# Side-chain replacements in a minibinder against a bacterial multi-ubiquitin domain protein

The target was a bacterial multi-ubiquitin domain-containing protein. Its binding site lay across several strands and adjoining loops and was rich in basic side chains.

Target sequence: MAGPNGRASPAGPNLEAEGGPKMTDTPTLTEERKRPPRTYTITVNEDTEVTLTEHKLTGAEIKAATIDAGAPIQPDFVLSKVLPNGKQRIVPDDKQIHVEDGDEFWAVPGDDNS

The starting design was a helical minibinder of 66 residues: PSETILRIFKAVERGDPDDFVRAVKEFVASGEAKDPAKVEEIDDFILDNGKPSDQDLFDVILAEAS

Modelled complex:
């Protein structure tokens, strides 16, 4: 065997080890299953970070989660989403929208002036 | 749906942001964006079939046009 040396073979565990599904010893690299962030963090009124567990929520649901996070808002406040151009879009209580990490919202008292 | 709305739907399905932006601008230029029911129809389509970036682009273009 004088020569375990000539092994200048490529990657050590190569062929033979490759037969096993061992891409490695422990494929569970994402540390347990919590890999996927089923959570989305948004900011409301610039001072409250809210962690959401859904990717699509209604305006009412966003406000409820914001209240649970400790913001001093009420369910009848008007919710608006800050758009990338700095303008805002109102999010009705019964209308779902997509949420993403970093989305910014404002929730302010409504004026029944419509 | 009108031709401009159909173009928006196709652009969403293809995932082509340049076509999407152009189709939305035509929707605005045609005056159809003044009809809230049509705006809501597109918004619902994007929610069900599109991406958050499509939602943002649509909202931005509408906001700048108003």
């Amino acid at each position: 065997m004088a020569g375990p040396n000539g092994r200048a073979s490529p990657a050590g565990p190569n062929l033979e080890a490759e037969g096993g599904p061992k891409m490695t010893d422990t494929p569970t690299l994402t540390e347990e299953r919590k890999r996927p962030p089923r959570t989305y963090t948004i900011t409301v009124n610039e001072d409250t970070e809210v962690t959401l567990t859904e990717h699509k929520l209604t305006g009412a649901e966003i406000k409820a989660a914001t209240i649970d996070a400790g913001a001093p808002i009420q369910p009848d406040f008007v919710l608006s989403k800050v758009l990338p151009n700095g303008k805002q879009r109102i999010v009705p209580d019964d209308k779902q929208i997509h949420v993403e990490d970093g989305d910014e919202f404002w929730a302010v008292p409504g004026d029944d002036n419509s | 749906p009108s031709e401009t709305i159909l173009r928006i739907f196709k652009a969403v399905e293809r995932g082509d942001p340049d076509d999407f932006v152009r189709a939305v601008k035509e929707f605005v230029a045609s005056g159809e964006a003044k009809d809230p029911a049509k705006v809501e129809e597109i918004d619902d389509f994007i929610l069900d079939n599109g991406k958050p970036s499509d939602q943002d682009l649509f909202d931005v273009i509408l906001a700048e046009a108003s």

The binder faced the site with its third and fourth helices. The target's strands contributed K56, K81, L83, K87, R89, Q96, I97 and H98, and its loops H55, P84, N85, K95 and E100. Each variant was built on, and compared with, the best design up to that point, here called the template. All structures and outcomes below were computed, and remain plausible but untested predictions.

## L47F + P52I

In the starting binder, L47 on helix 3 lay against target K56, Q96, I97 and H98 and made a backbone hydrogen bond to K56. P52, on helix 4, rested on target H98 and E100. Replacing both brought a large predicted loss, and the template was kept. The model could not place the variant reliably, so no contacts explained the result, and either replacement might have been responsible.

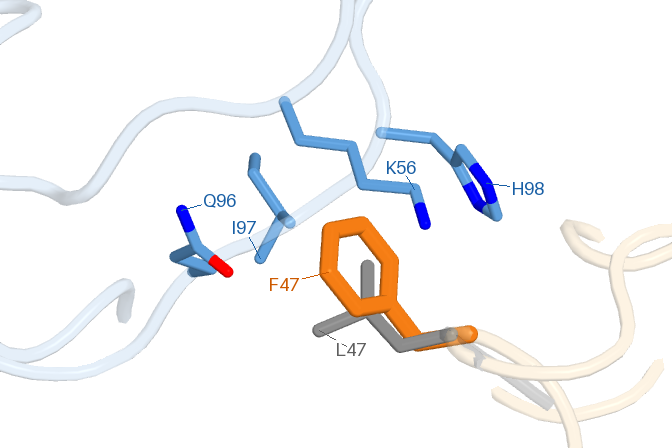
L47F near target K56, Q96, I97 and H98, with the variant laid onto the template's pose (old side chain gray, new one orange, target residues blue). Throughout, dashed lines are the polar contacts of just the one model drawn; the text counts only contacts that most of the models share.

## L47I

The same leucine was next exchanged, on its own, for its isomer. Predicted affinity rose, and the variant became the template. I47 kept the backbone hydrogen bond to target K56, while its packing narrowed to Q96 and I97. These contacts did not account for the gain, although a side chain that branches closer to the backbone may fit this surface more closely.

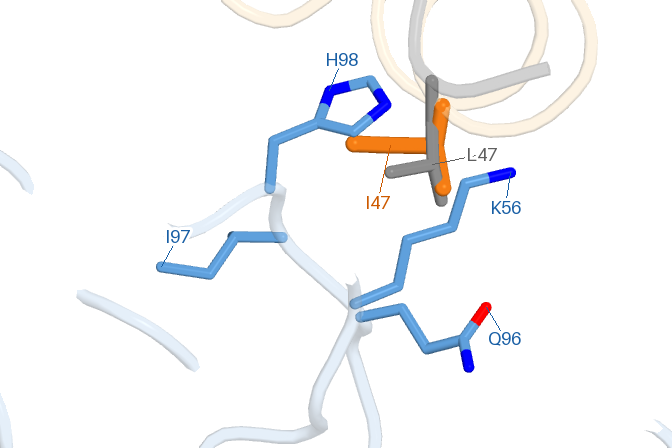
L47I with target K56, Q96, I97 and H98.

## A63Q + E64Y

Near the end of helix 4, binder A63 lay against target K87 and hydrogen-bonded to it through the backbone, while E64 only grazed target N85. Predicted affinity fell sharply with this pair, which was discarded. No dependable binding mode emerged. Both replacements added bulk, but their effects could not be separated.

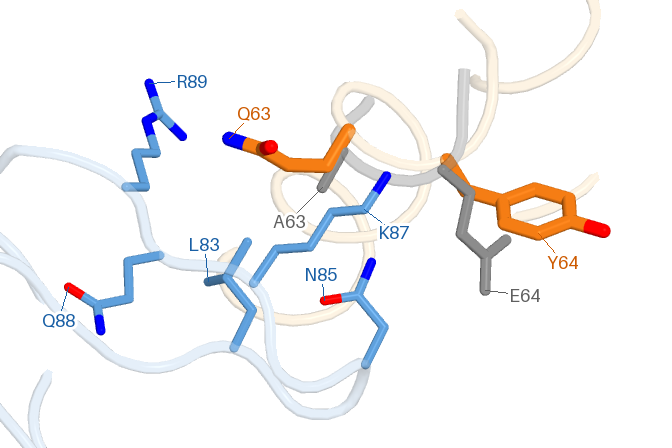
A63Q + E64Y near target L83, N85, K87, Q88 and R89.

## K51L + S66F

These replacements put hydrophobic groups at the margins of the interface, where the binder's loop residue K51 brushed target H98 and its terminal S66 brushed K87. The result was a predicted loss, leaving the template unchanged. L51 and F66 were as peripheral as their predecessors, so the greasier side chains apparently found little to bury against. The contacts offered no further explanation.

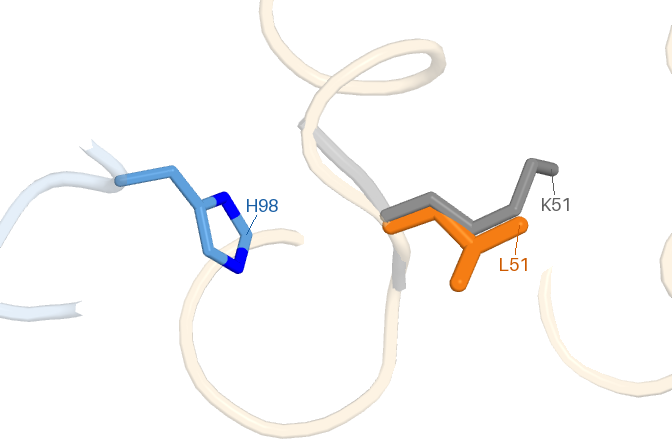
K51L beside target H98.

## D43E + P52K

Binder D43, on helix 3, formed salt bridges with target R89 and K95 and also lay along K95. In this template, P52 touched target H55, H98 and E100. The pair was expected to reduce affinity and was not retained.

E43 reproduced the aspartate's contacts. K52 lost H55 and formed a salt bridge with target D103, but also brought its positive charge close to target K81. Elsewhere, binder D59 gained a salt bridge with K81, and binder D56 was no longer near the like-charged target E100. Repulsion from K81 or removal of the rigid proline may have outweighed these benefits, though a cost from E43 could not be excluded.

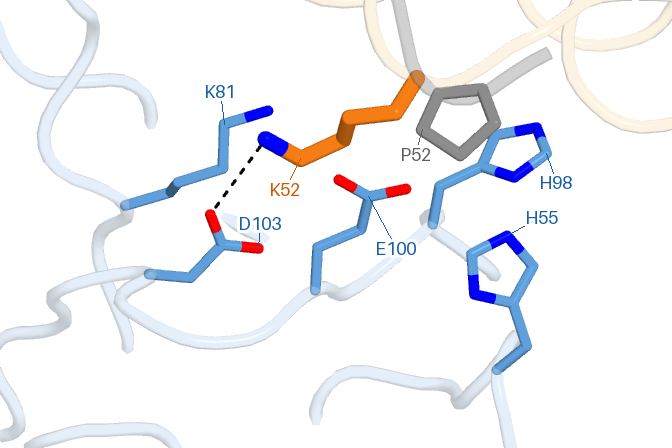
P52K with target H55, K81, H98, E100 and D103.

## D59Y

In the middle of helix 4, binder D59 lay against target L83 and R89 and formed a salt bridge with the arginine. With tyrosine in its place, predicted affinity fell, and the aspartate stayed. Y59 touched the same residues but offered R89 a hydrogen bond instead of a countercharge. Binder Q55 also lost its packing and a hydrogen bond with target H98. Weaker charge pairing and this nearby disturbance were both plausible causes.

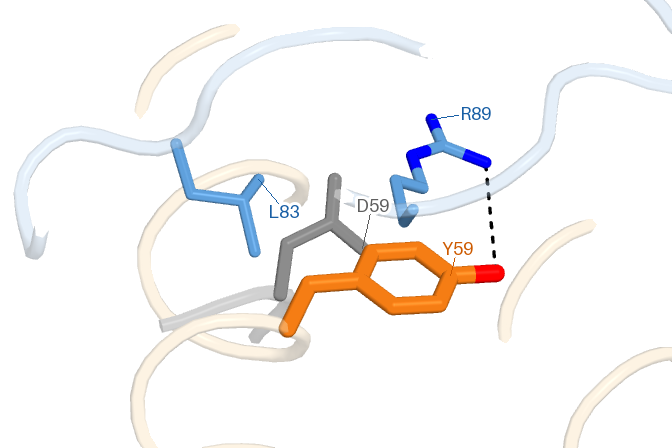
D59Y with target L83 and R89.

## D43Q

This replacement exchanged the binder aspartate that bridged target R89 and K95 for a longer, neutral amide. It produced a predicted gain and was carried into the template. Q43 gave up both salt bridges and only skimmed R89, while binder I47 now lay against target K56. Exposed salt bridges often contribute little once the cost of shedding water is paid, and losing these may have let helix 3 settle more favorably.

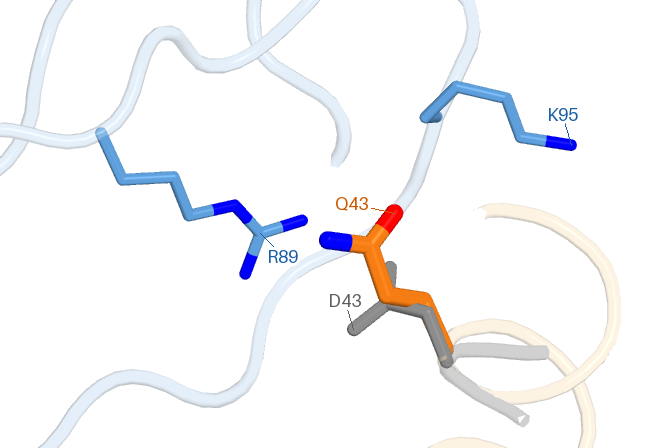
D43Q with target R89 and K95.

## D59Y with Q43 present

Tyrosine was tried again in place of binder D59, which still touched target L83 and paired with R89. Here the predicted loss was large, and the template stood. Y59 lay against both residues without hydrogen-bonding to the arginine. Binder Q43 gained a hydrogen bond to the backbone of target Q96, but binder Q55 lost one to H98. With the acids at both 43 and 59 gone, R89 had no salt-bridge partner, which probably explained the steeper decline.

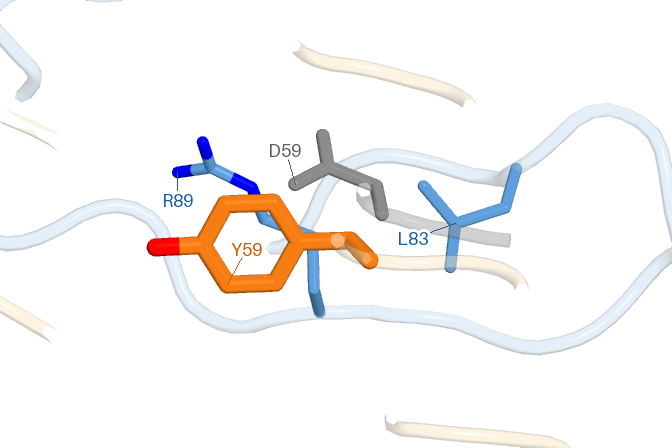
D59Y in the Q43 background, with target L83 and R89.

## Q55E + D59Y

Binder Q55, one turn from D59, rested on target I97 and H98 and hydrogen-bonded to both the backbone and side chain of H98. It was changed to glutamate, while D59, the partner of target R89, again became tyrosine. Predicted affinity rose substantially, and both replacements entered the template.

E55 kept the hydrogen bonds to H98 and the contact with I97, and added a salt bridge with R89. Y59 lay against L83 and R89 and hydrogen-bonded to the latter, and binder Q43 bonded to the backbone of target Q96. Since this variant differed from the preceding one only at position 55, the glutamate was what made tyrosine acceptable. It probably took over the pairing with R89, leaving the ring free to cover the leucine and arginine.

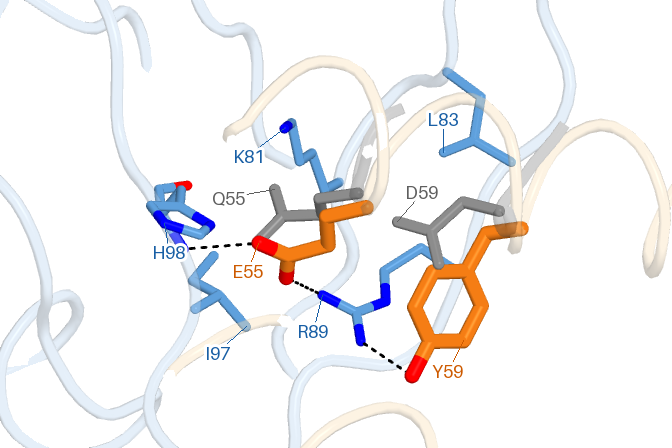
Q55E + D59Y with target K81, L83, R89, I97 and H98.

## I47L + E55W

Binder I47, now against target K56, Q96, I97 and H98, was returned to leucine, and tryptophan replaced E55, which linked target R89 and H98. A large predicted loss followed, and neither was kept. The binder's position on the target became uncertain. Leucine had been accommodated in the starting design, so suspicion fell mainly on the bulky, uncharged tryptophan, although it was never tried alone.

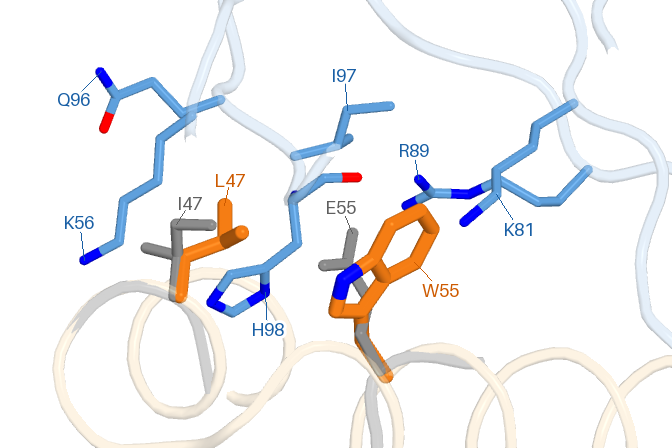
I47L + E55W laid onto the template's pose, near target K56, K81, R89, Q96, I97 and H98.

## E64F

Binder E64 made only glancing contact with target N85 and K87. Phenylalanine here was expected to reduce affinity greatly and was rejected. F64 remained just as marginal, and binder E55 even gained packing against target R89 and H98, so the contacts did not explain the decline. The glutamate may have supplied longer-range attraction to the basic site.

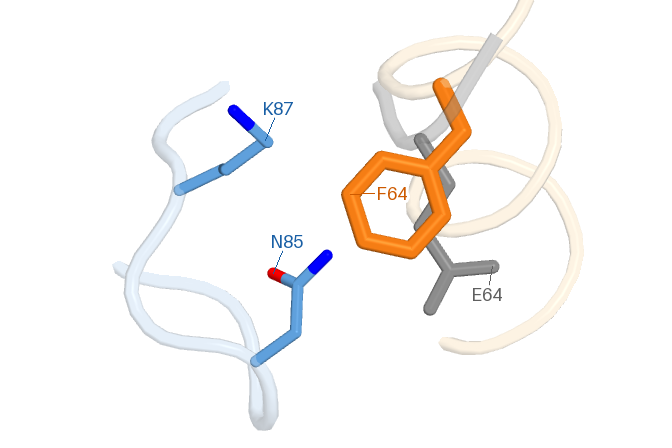
E64F with target N85 and K87.

## E55D + A63Q

This variant shortened binder E55, the partner of target R89, I97 and H98, and lengthened A63, which sat against target K87. Predicted affinity dropped steeply, so the template was retained. D55 scarcely reached any of the glutamate's partners. Q63 still touched K87 and hydrogen-bonded to target N85 and the backbone of Q88, but the backbone bond to K87 disappeared and binder Y59 left target L83. Aspartate was probably too short, although the glutamine might also have shifted the helix.

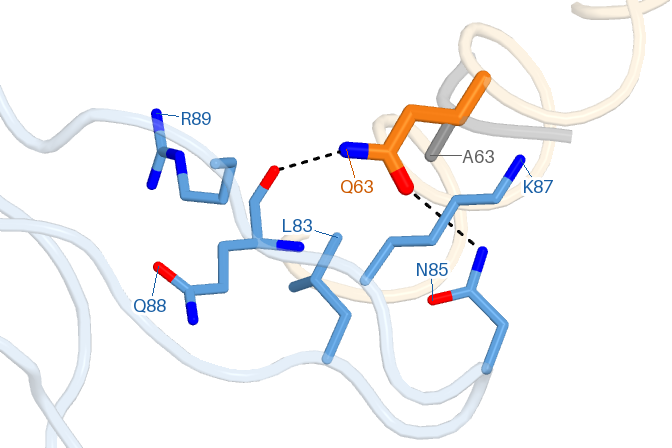
A63Q with target L83, N85, K87, Q88 and R89.

## Y59D

Binder Y59, which covered target L83 and R89 and hydrogen-bonded to R89, was reverted to aspartate with E55 left in place. The predicted loss was large, and tyrosine remained in the template. D59 touched both residues and recovered its salt bridge. Binder P52 and E55 gained packing on target H55 and H98 respectively, but Q43 lost its bond to the target Q96 backbone and binder D56 lost contact with target P84. With E55 available to R89, another acid seemed less useful than a broad ring. The earlier gain thus appeared to depend on E55 and Y59 together.

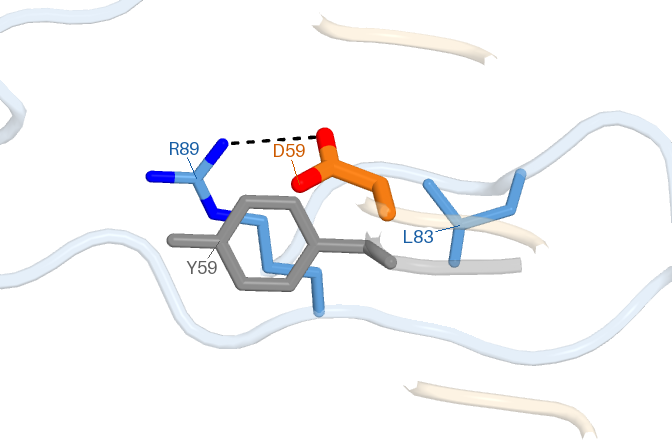
Y59D with target L83 and R89.

## I47T + A63P

Both replaced binder residues made backbone hydrogen bonds, I47 to target K56 and A63 to target K87, and I47 also lay across the Q96 to H98 stretch. Predicted affinity fell far below that of the template, which was kept. T47 retained the bond to K56 and added one to the Q96 backbone, but its packing shrank to Q96 alone. P63 had no persistent contact with the target. Reduced hydrophobic coverage and distortion of the helix by proline could each have contributed.

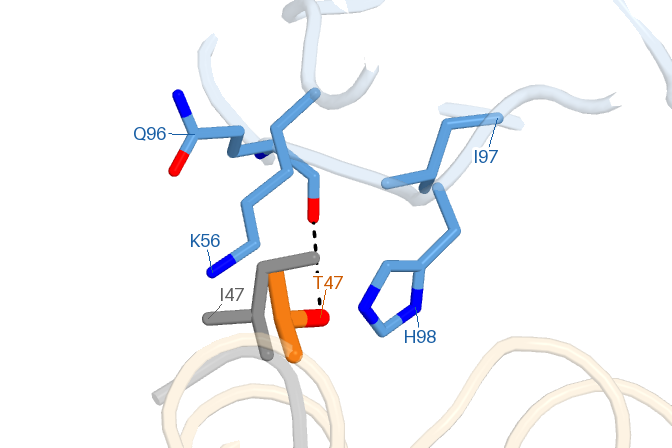
I47T with target K56, Q96, I97 and H98.

## E55Q + E64V

Binder E55, paired with target R89 and bonded to H98, was neutralized together with E64, at the fringe near target N85 and K87. The variant was set aside after a large predicted loss, and it yielded no trustworthy pose. It restored the Q55 and Y59 combination that had fared poorly before, though V64 may have added to the damage.

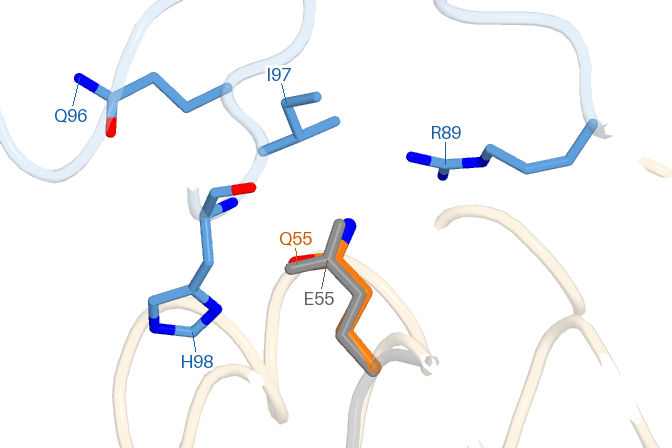
E55Q laid onto the template's pose, near target R89, Q96, I97 and H98.

## E64K

The charge of binder E64, lightly touching target N85 and K87, was reversed. This was expected to reduce affinity severely, and the glutamate was kept. K64 brushed only N85. Repulsion from K87 was possible, but because phenylalanine had also done badly, loss of the negative charge was the more general, if unproven, explanation.

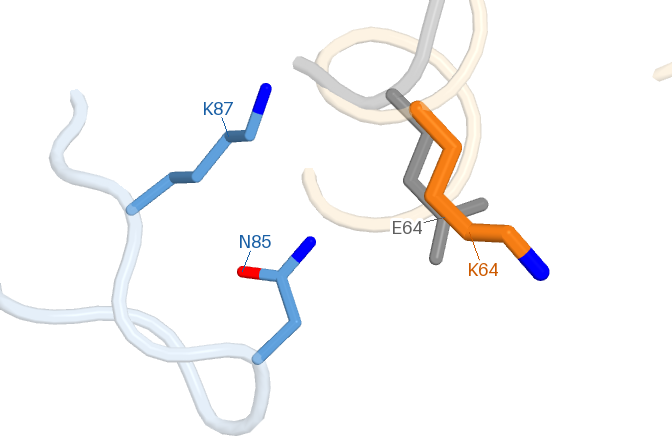
E64K with target N85 and K87.

## I47D

Aspartate replaced binder I47, placing an acid where a hydrophobic group had lain against target K56, Q96, I97 and H98. Predicted affinity again fell sharply, and the template was unchanged. No reliable complex was obtained. Despite the nearby lysine, this position probably needed nonpolar bulk, and partly burying a carboxylate would be costly.

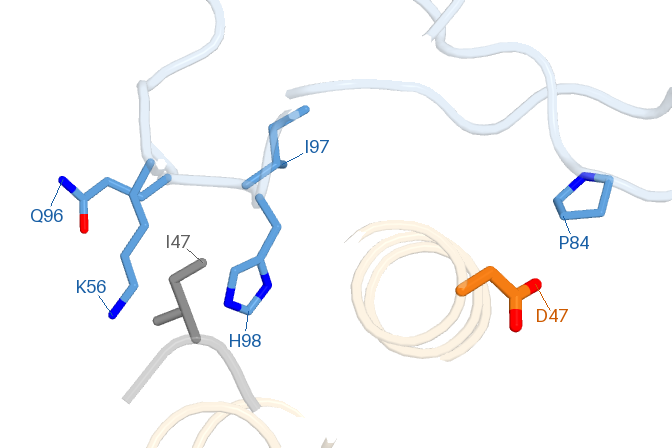
I47D laid onto the template's pose, near target K56, P84, Q96, I97 and H98.

## The final design

The best design overall carried D43Q + L47I + Q55E + D59Y. It showed a large predicted gain over the start, and its interface was modelled with confidence.

Final sequence: PSETILRIFKAVERGDPDDFVRAVKEFVASGEAKDPAKVEEIQDFIIDNGKPSDEDLFYVILAEAS

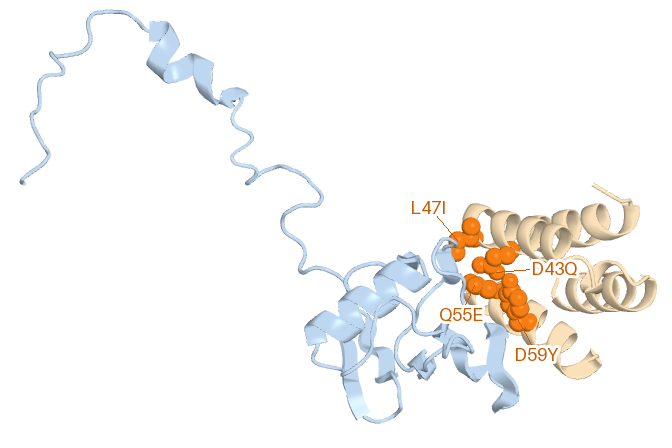
The final complex, with the target in pale blue, the binder in pale orange and the side chains that differ from the start as orange spheres.

## What the target wants from a binder

The predictions favored an interface organized around target R89 and the Q96 to H98 strand. On the binder, they favored glutamate at 55, long enough to reach both R89 and H98, together with tyrosine at 59 over L83 and R89. Isoleucine was preferred at 47, against K56 and that strand, and neutral glutamine at 43, which in the final model hydrogen-bonded to R89 and the Q96 backbone.

Around this center, binder E40 and D44 paired with target K95, binder D56 paired with K81, and binder V60 touched N85, though none was varied. Proline at 52 and alanine at 63 were best left alone, on evidence from paired replacements only. Glutamate was favored at 64 despite its minimal contact.

The predictions argued against tyrosine at 59 without glutamate at 55, an acid at 47, and phenylalanine or lysine at 64. Less directly, they disfavored shortening or enlarging residue 55 and adding hydrophobic groups at the rim. On this basic surface, the placement of the binder's acids appeared to matter more than their number.